Substitutions in a nanobody against a Lactobacillus YbhB/YbcL protein

The target is a Raf kinase inhibitor-like protein of the YbhB/YbcL family from Lactobacillus, or possibly one domain of it.

Target sequence: MKIEVPTMNGYLFDRYGKFAPADQKIEGKPSRSFPIFVSDVPKDAKALAVYFHDYDSVPVCGFTWIHWLAANLPVKDIPADISQYHQNIDFVQGYNSNISKFLPKDSRPVLGYTGPMPPDKTHNYSLTVYALDHELELKDGYYLNFPLTKVGLYLENSIV

Starting nanobody: DVQLQASGGGSVQAGGSLRLSCVASQNVSSLYAVGWYRQVPGSQRERVALILLDEIYYAGSVEGRFTISRDNAKNSIYLQMNNLKPEDSAVYYCRADKDREYWGQGTQVTVSS

The predicted pose of the binder on its target:
Amino acid sequence: MKIEVPTMNGYLFDRYGKFAPADQKIEGKPSRSFPIFVSDVPKDAKALAVYFHDYDSVPVCGFTWIHWLAANLPVKDIPADISQYHQNIDFVQGYNSNISKFLPKDSRPVLGYTGPMPPDKTHNYSLTVYALDHELELKDGYYLNFPLTKVGLYLENSIV
Amino acid sequence: DVQLQASGGGSVQAGGSLRLSCVASQNVSSLYAVGWYRQVPGSQRERVALILLDEIYYAGSVEGRFTISRDNAKNSIYLQMNNLKPEDSAVYYCRADKDREYWGQGTQVTVSS
Repeated sequence: MKIEVPTMNGYLFDRYGKFAPADQKIEGKPSRSFPIFVSDVPKDAKALAVYFHDYDSVPVCGFTWIHWLAANLPVKDIPADISQYHQNIDFVQGYNSNISKFLPKDSRPVLGYTGPMPPDKTHNYSLTVYALDHELELKDGYYLNFPLTKVGLYLENSIV
Repeated sequence: DVQLQASGGGSVQAGGSLRLSCVASQNVSSLYAVGWYRQVPGSQRERVALILLDEIYYAGSVEGRFTISRDNAKNSIYLQMNNLKPEDSAVYYCRADKDREYWGQGTQVTVSS
């Protein structure tokens, strides 16, 4: 399986991150999820799952920052803004790291996509897409700790 | 079932233009995705241009030179290719998604230096 995200020289376009227009932010956080194009997906795949996180956040806050968890997506190209506007697609989203009880703010979007806002410098992000052989028994607000050893036959990573 | 018939390929010199056409057997405005892919021998098909739920995406190598469009009245998808380069030489396939992926038979584009 291959995945592609539209980038310019390895950087996400402005509308998916820190420099997004105000109408594409919720509580100052970028809310418009980027599209994900998929090809050569295993024939037995029944669903996709997405894990998008900031590895360069570890020196800043001591752990990786989860920007997007989604599961039970159809085995198709994933359209932009699906996190906010489901496009009549039935799927589930997990908690991003804004859910942390160590944060001082209460009004942050904790579910779905929250785009890159690196505080100090350009960060490297990891996008992992799983091809699943069955839909997972998950609800909105799931955590990353679901058992990956039973999830999908193929794993594709991309740094954005 | 969606049937797709591609046409408009041919040979041109570098810097030239071509317009590819793809006629669908059903209404293209209701499809999940419509687009153009290309393939050179020995490589996988690559996305050239895609309309996905009314948003348009281009491969970086063709952005600014190629334009995808659709004409819902004619059930047609077009690819206007300007400033063609030898590396654009490939078989071009149109794609439509409804309940599954559907592909046209392809049309050869050859750009000579």

The site spans strand residues, including E4 and F37, and loop residues, including R32, P35, K76, D77 and P79. Numbering is sequential along each chain and follows no antibody scheme. All structures and outcomes here are computed; none is measured. Each step is compared with the parent sequence, the best design so far, and its substitutions are kept only if they improve on it.

Step 1. Q: In the binder's CDR2, L53 rests against target P79 and Q87, and E55 forms a salt bridge with target R32. What do L53I and E55F do together? A: They are predicted to weaken binding. No reliable pose emerges. Phenylalanine cannot supply the salt bridge and isoleucine may fit differently, but their effects cannot be separated.

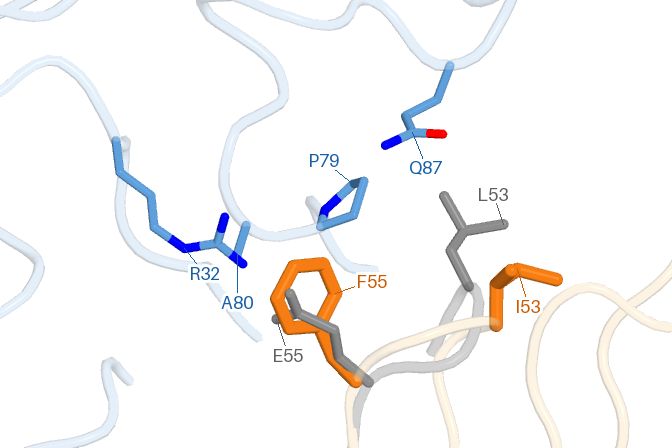
L53I and E55F on the parent's pose near target R32, P79 and Q87, with old side chains gray, new ones orange and target residues blue. These views use one predicted model apiece and draw its polar contacts as dashes; a bond that most other predictions lack is treated as absent in the text.

Step 2. Q: Also in CDR2, L52 lies against target D77 and P79, and Y57 against P35 and F37. How do L52M and Y57E fare? A: The pair is predicted to weaken binding, and the binder's placement becomes uncertain. A charged glutamate probably suits the nonpolar P35 and F37 poorly, though methionine may contribute.

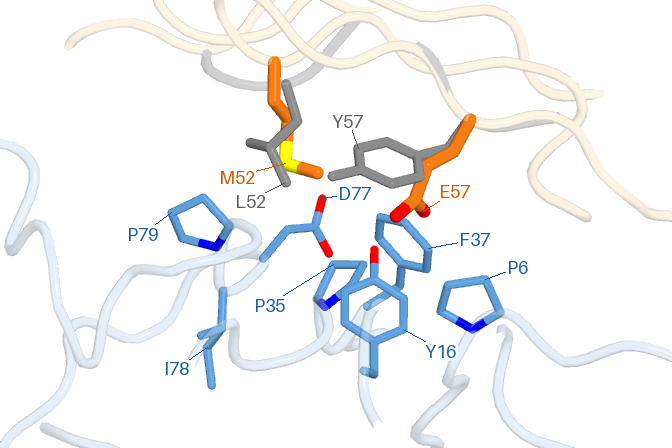
L52M and Y57E on the parent's pose, with target P35, F37, D77 and P79.

Step 3. Q: CDR3 residue K98 hydrogen-bonds through its backbone to target K76. What follows from K98Y? A: This substitution is predicted to strengthen binding and enters the parent sequence. Tyrosine keeps the same backbone bond and adds no contact, so the contacts do not explain the gain.

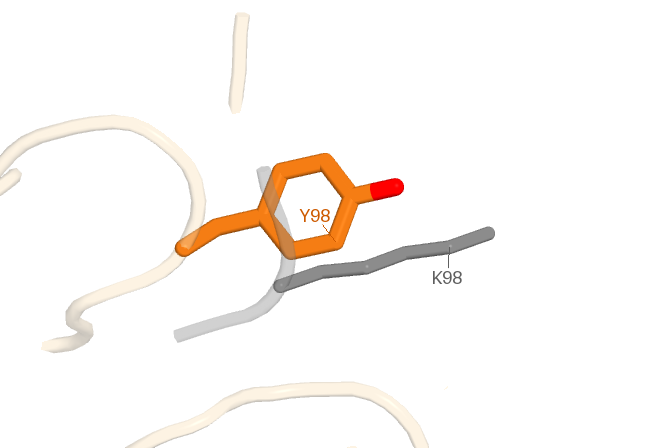
K98Y, with no target residue close enough to be drawn.

Step 4. Q: A33 in CDR1 only grazes target D77. What happens with A33Y? A: Binding is predicted to weaken greatly. The model cannot place the binder with confidence, possibly because a large ring does not fit where a methyl group sits.

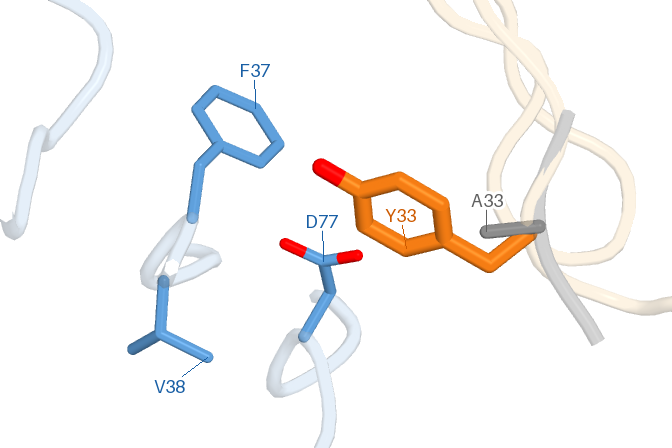
A33Y on the parent's pose, near target F37, V38 and D77.

Step 5. Q: L50 in CDR2 leans on target F37. What does L50F do? A: It is predicted to weaken binding sharply, with no dependable pose. Phenylalanine is still hydrophobic, so its bulk or rigid shape is the likelier problem.

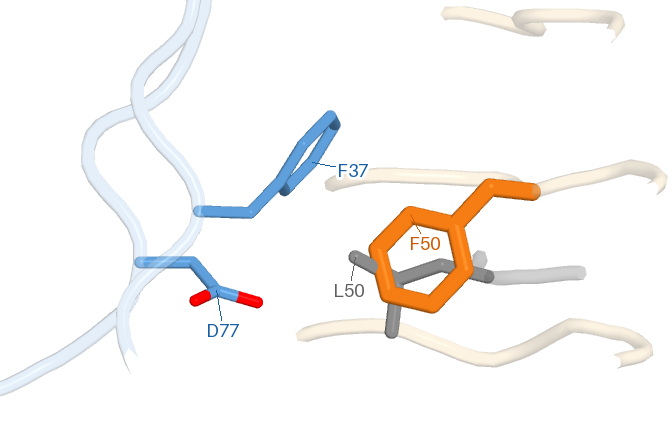
L50F with target F37 and D77.

Step 6. Q: Binder L52 now touches target F37, D77 and P79, while D97 in CDR3 sits near the like charge of D77. What comes of L52D with D97W? A: Together they are predicted to weaken binding greatly. No convincing complex forms in the model. Aspartate at 52 may repel D77, and tryptophan may crowd CDR3; either could be responsible.

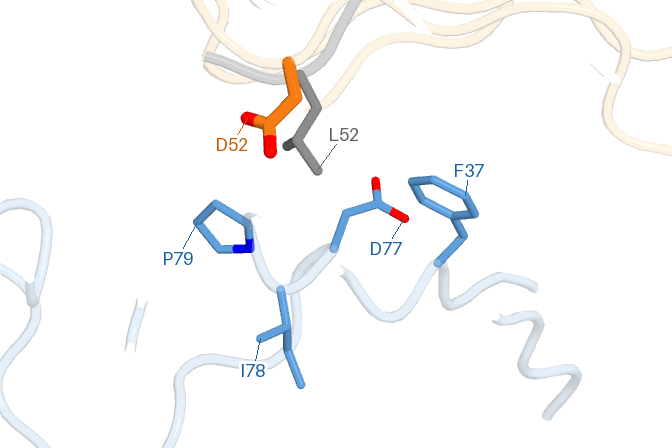
L52D on the parent's pose, beside target F37, D77 and P79.

Step 7. Q: In CDR3, D97 lies close to target D77, and E101 hydrogen-bonds to the backbone of target D40, near its negative charge. What about D97P and E101L? A: Binding is predicted to weaken markedly, and the pose is unresolved. Removing both like-charge pairings may matter less than losing a hydrogen bond or constraining the loop with proline.

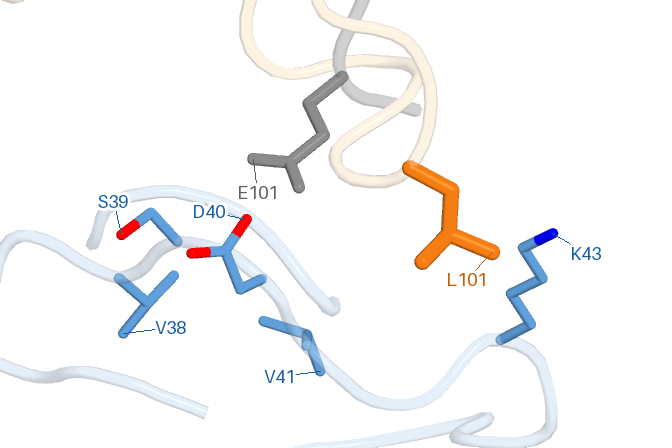
E101L on the parent's pose, near target S39, D40 and V41.

Step 8. Q: Y32 in CDR1 lies against target K76 and D77 and hydrogen-bonds to the D77 backbone. How does Y32D compare? A: It is predicted to weaken binding severely. The binder has no trustworthy placement, probably because aspartate lacks the ring's packing surface and brings negative charge toward D77.

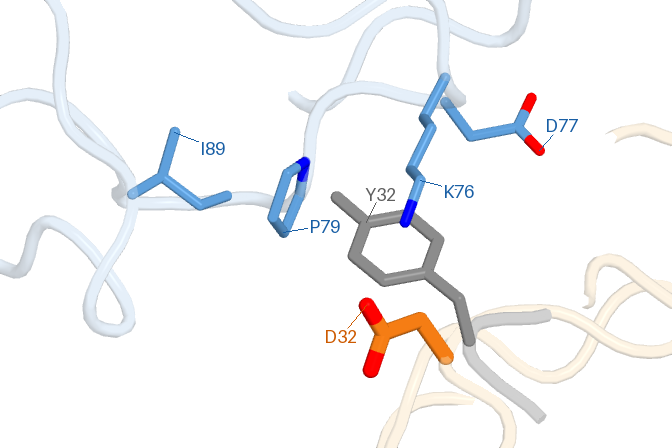
Y32D on the parent's pose, with target K76, D77, P79 and I89.

Step 9. Q: Binder L52 contacts target F37, D77 and P79, and Y57 covers P35 and F37. What do L52S and Y57V bring? A: The combination is predicted to weaken binding greatly, leaving the docking uncertain. Both side chains shrink, which plausibly uncovers the nonpolar patch, though neither can be blamed individually.

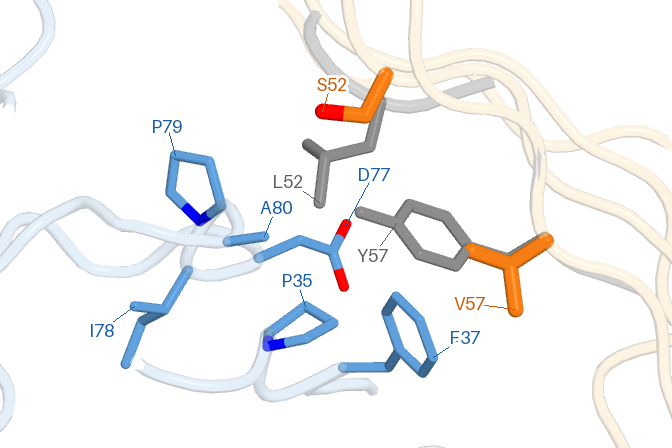
L52S and Y57V on the parent's pose, near target P35, F37, D77 and P79.

Step 10. Q: Binder L50 sits against target F37. What is the effect of L50I? A: It is predicted to strengthen binding, so the parent sequence now carries I50 and Y98. Isoleucine also meets F37. It keeps leucine's size and hydrophobicity, unlike the bulkier phenylalanine, but the unchanged contact does not reveal why it does better.

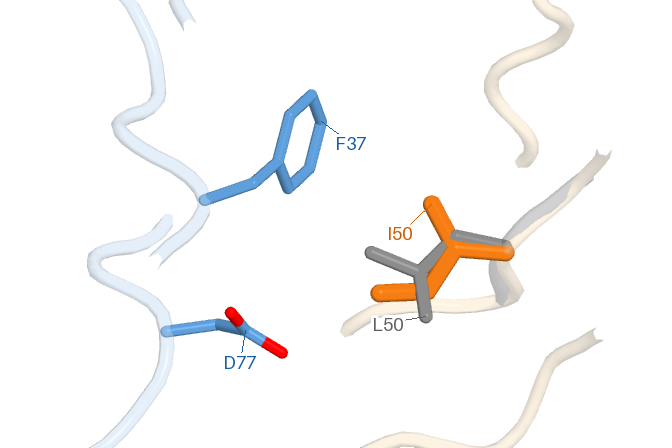
L50I with target F37 and D77.

Step 11. Q: R95 in CDR3 forms a salt bridge with target D77 and a hydrogen bond to the V38 backbone. What does R95A change? A: Binding is predicted to weaken greatly. Alanine makes no lasting target contact. Binder Y57 gains a contact with target P6, but framework R45 loses its backbone bond to K2, and D97 and Y98 let go of K76. The arginine appears to anchor the wider interface.

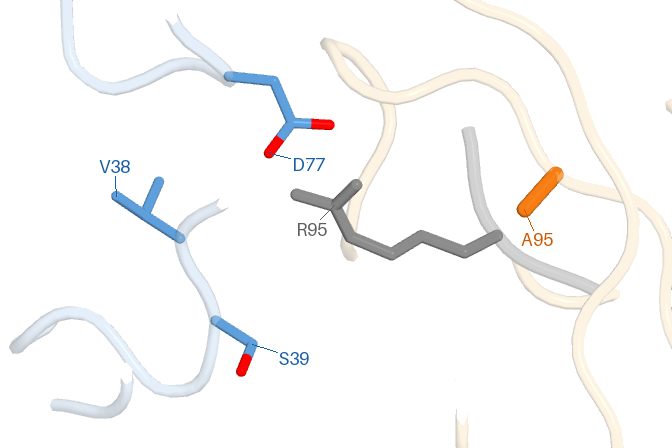
R95A with target V38, S39 and D77.

Step 12. Q: Binder Y98 makes a backbone hydrogen bond to target K76. What results from Y98L? A: This is predicted to weaken binding steeply. Leucine has no stable target contact, binder D97 leaves K76, and E101 loses its bond to the V41 backbone, although Y57 reaches P6. Lysine and tyrosine both support the backbone bond, so leucine may alter how CDR3 sits.

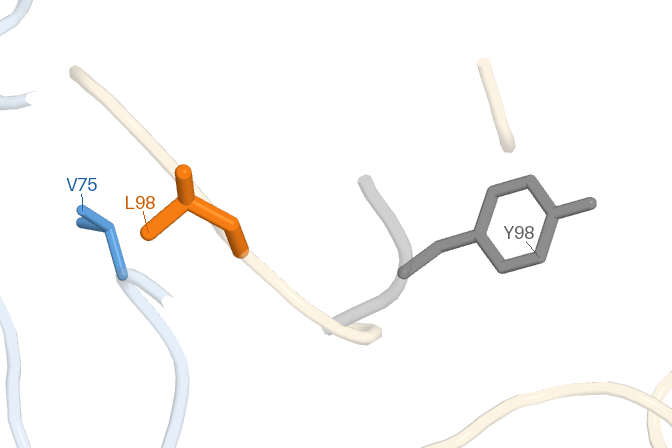
Y98L near target V75, with the old binder laid onto the new pose.

Step 13. Q: Binder Y57 spans target P35 and F37. How does Y57N perform? A: It is predicted to weaken binding. Asparagine still touches F37 but no longer P35, suggesting that a small polar side chain cannot cover this patch as the aromatic ring does.

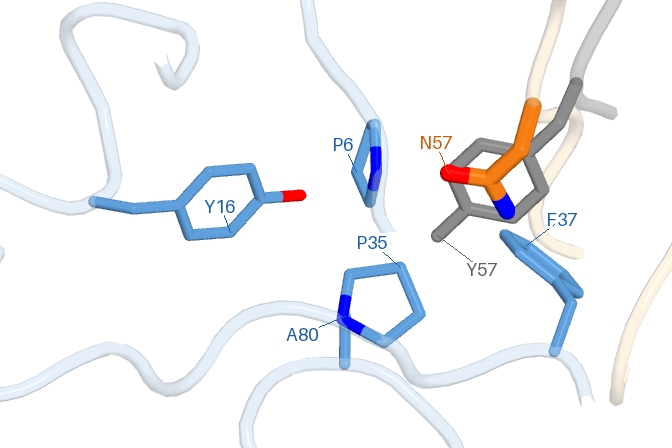
Y57N with target P35 and F37 and their neighbors.

Step 14. Q: Binder E101 touches target S39 and hydrogen-bonds to the backbone of D40 and V41, close to the charge of D40. What does E101N do? A: Binding is predicted to weaken substantially. Asparagine holds no persistent contact, and hydrogen bonds from binder R45 to K2, D97 to D77 and Y98 to K76 also disappear. Glutamate's reach and carboxylate probably outweigh the nearby like charge.

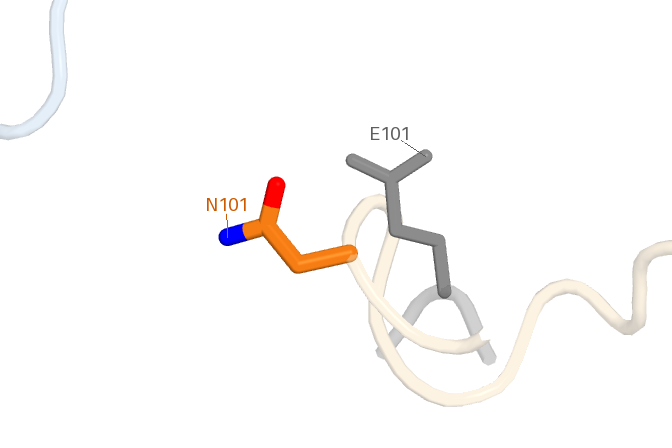
E101N, with the old binder laid onto the new pose and no target residue close enough to be drawn.

Step 15. Q: Binder I50 contacts target F37, while D97 touches K76 and hydrogen-bonds to the backbone of D77, near its charge. What happens with I50L and D97E? A: The pair is predicted to strengthen binding, and both enter the parent sequence. L50 keeps the F37 contact. E97 retains aspartate's interactions and also lies against D77, perhaps thanks to its extra length. This variant differs from the step 3 design only by D97E, so that substitution appears helpful; the separate effect of restoring leucine is unknown.

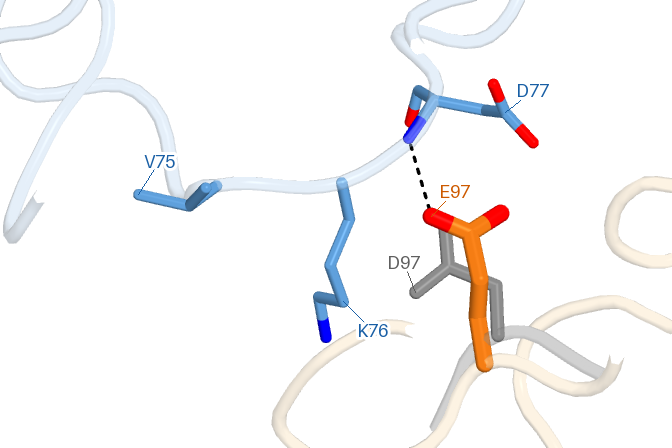
D97E with target V75, K76 and D77.

Step 16. Q: Binder E97 lies against target K76 and D77 and hydrogen-bonds to the D77 backbone, despite their shared charge. What follows from E97V? A: It is predicted to weaken binding greatly, and no credible pose remains. Short, branched valine removes the like charge but probably sacrifices reach and polar contact.

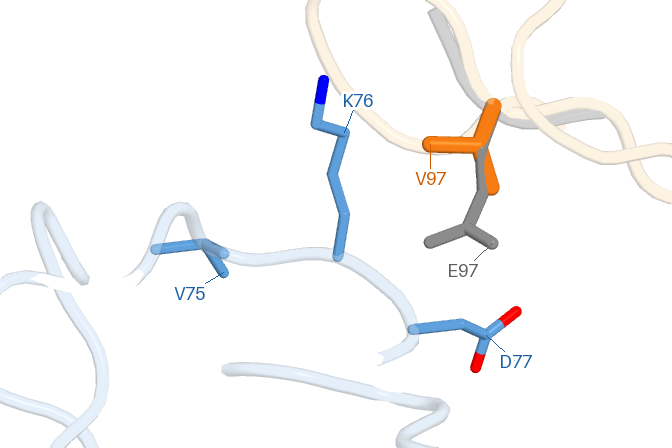
E97V on the parent's pose, near target V75, K76 and D77.

The best design overall comes from step 15 and differs from the start by D97E and K98Y. It is predicted to bind far more strongly than the start, with moderate confidence in the modelled interface.

Final sequence: DVQLQASGGGSVQAGGSLRLSCVASQNVSSLYAVGWYRQVPGSQRERVALILLDEIYYAGSVEGRFTISRDNAKNSIYLQMNNLKPEDSAVYYCRAEYDREYWGQGTQVTVSS

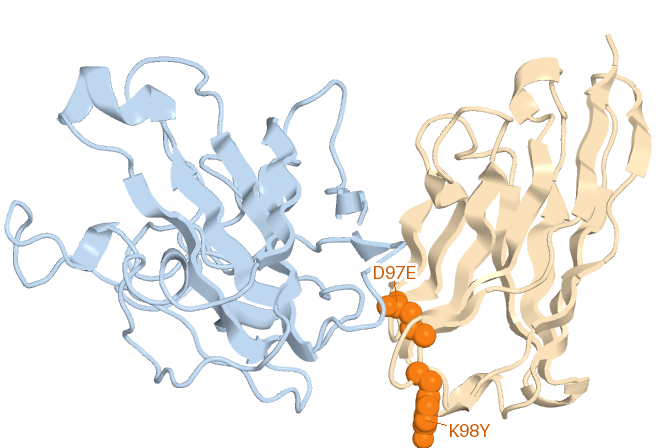
The whole final complex, with the target pale blue, the binder pale orange and the side chains that differ from the start as orange spheres.

Against this target, the predictions favor hydrophobic cover for P35, F37 and P79: leucine or isoleucine at binder position 50 and tyrosine at 57, along with L52, which is changed only in pairs. Around target K76 and D77, they favor tyrosine at 32, arginine at 95 for the salt bridge, glutamate at 97 and tyrosine at 98. Glutamate at 101 suits the backbone of D40 and V41. Binder R45, R47 and E55 form salt bridges with target D40, E4 and R32 respectively, though none is tested alone.

The predictions disfavor large rings at 33 and 50, smaller replacements at 32, 57 and 95, and leucine at 98. They also argue against removing the acids at 97 and 101 merely because a like charge is nearby, since every variant that does so is predicted to weaken binding greatly.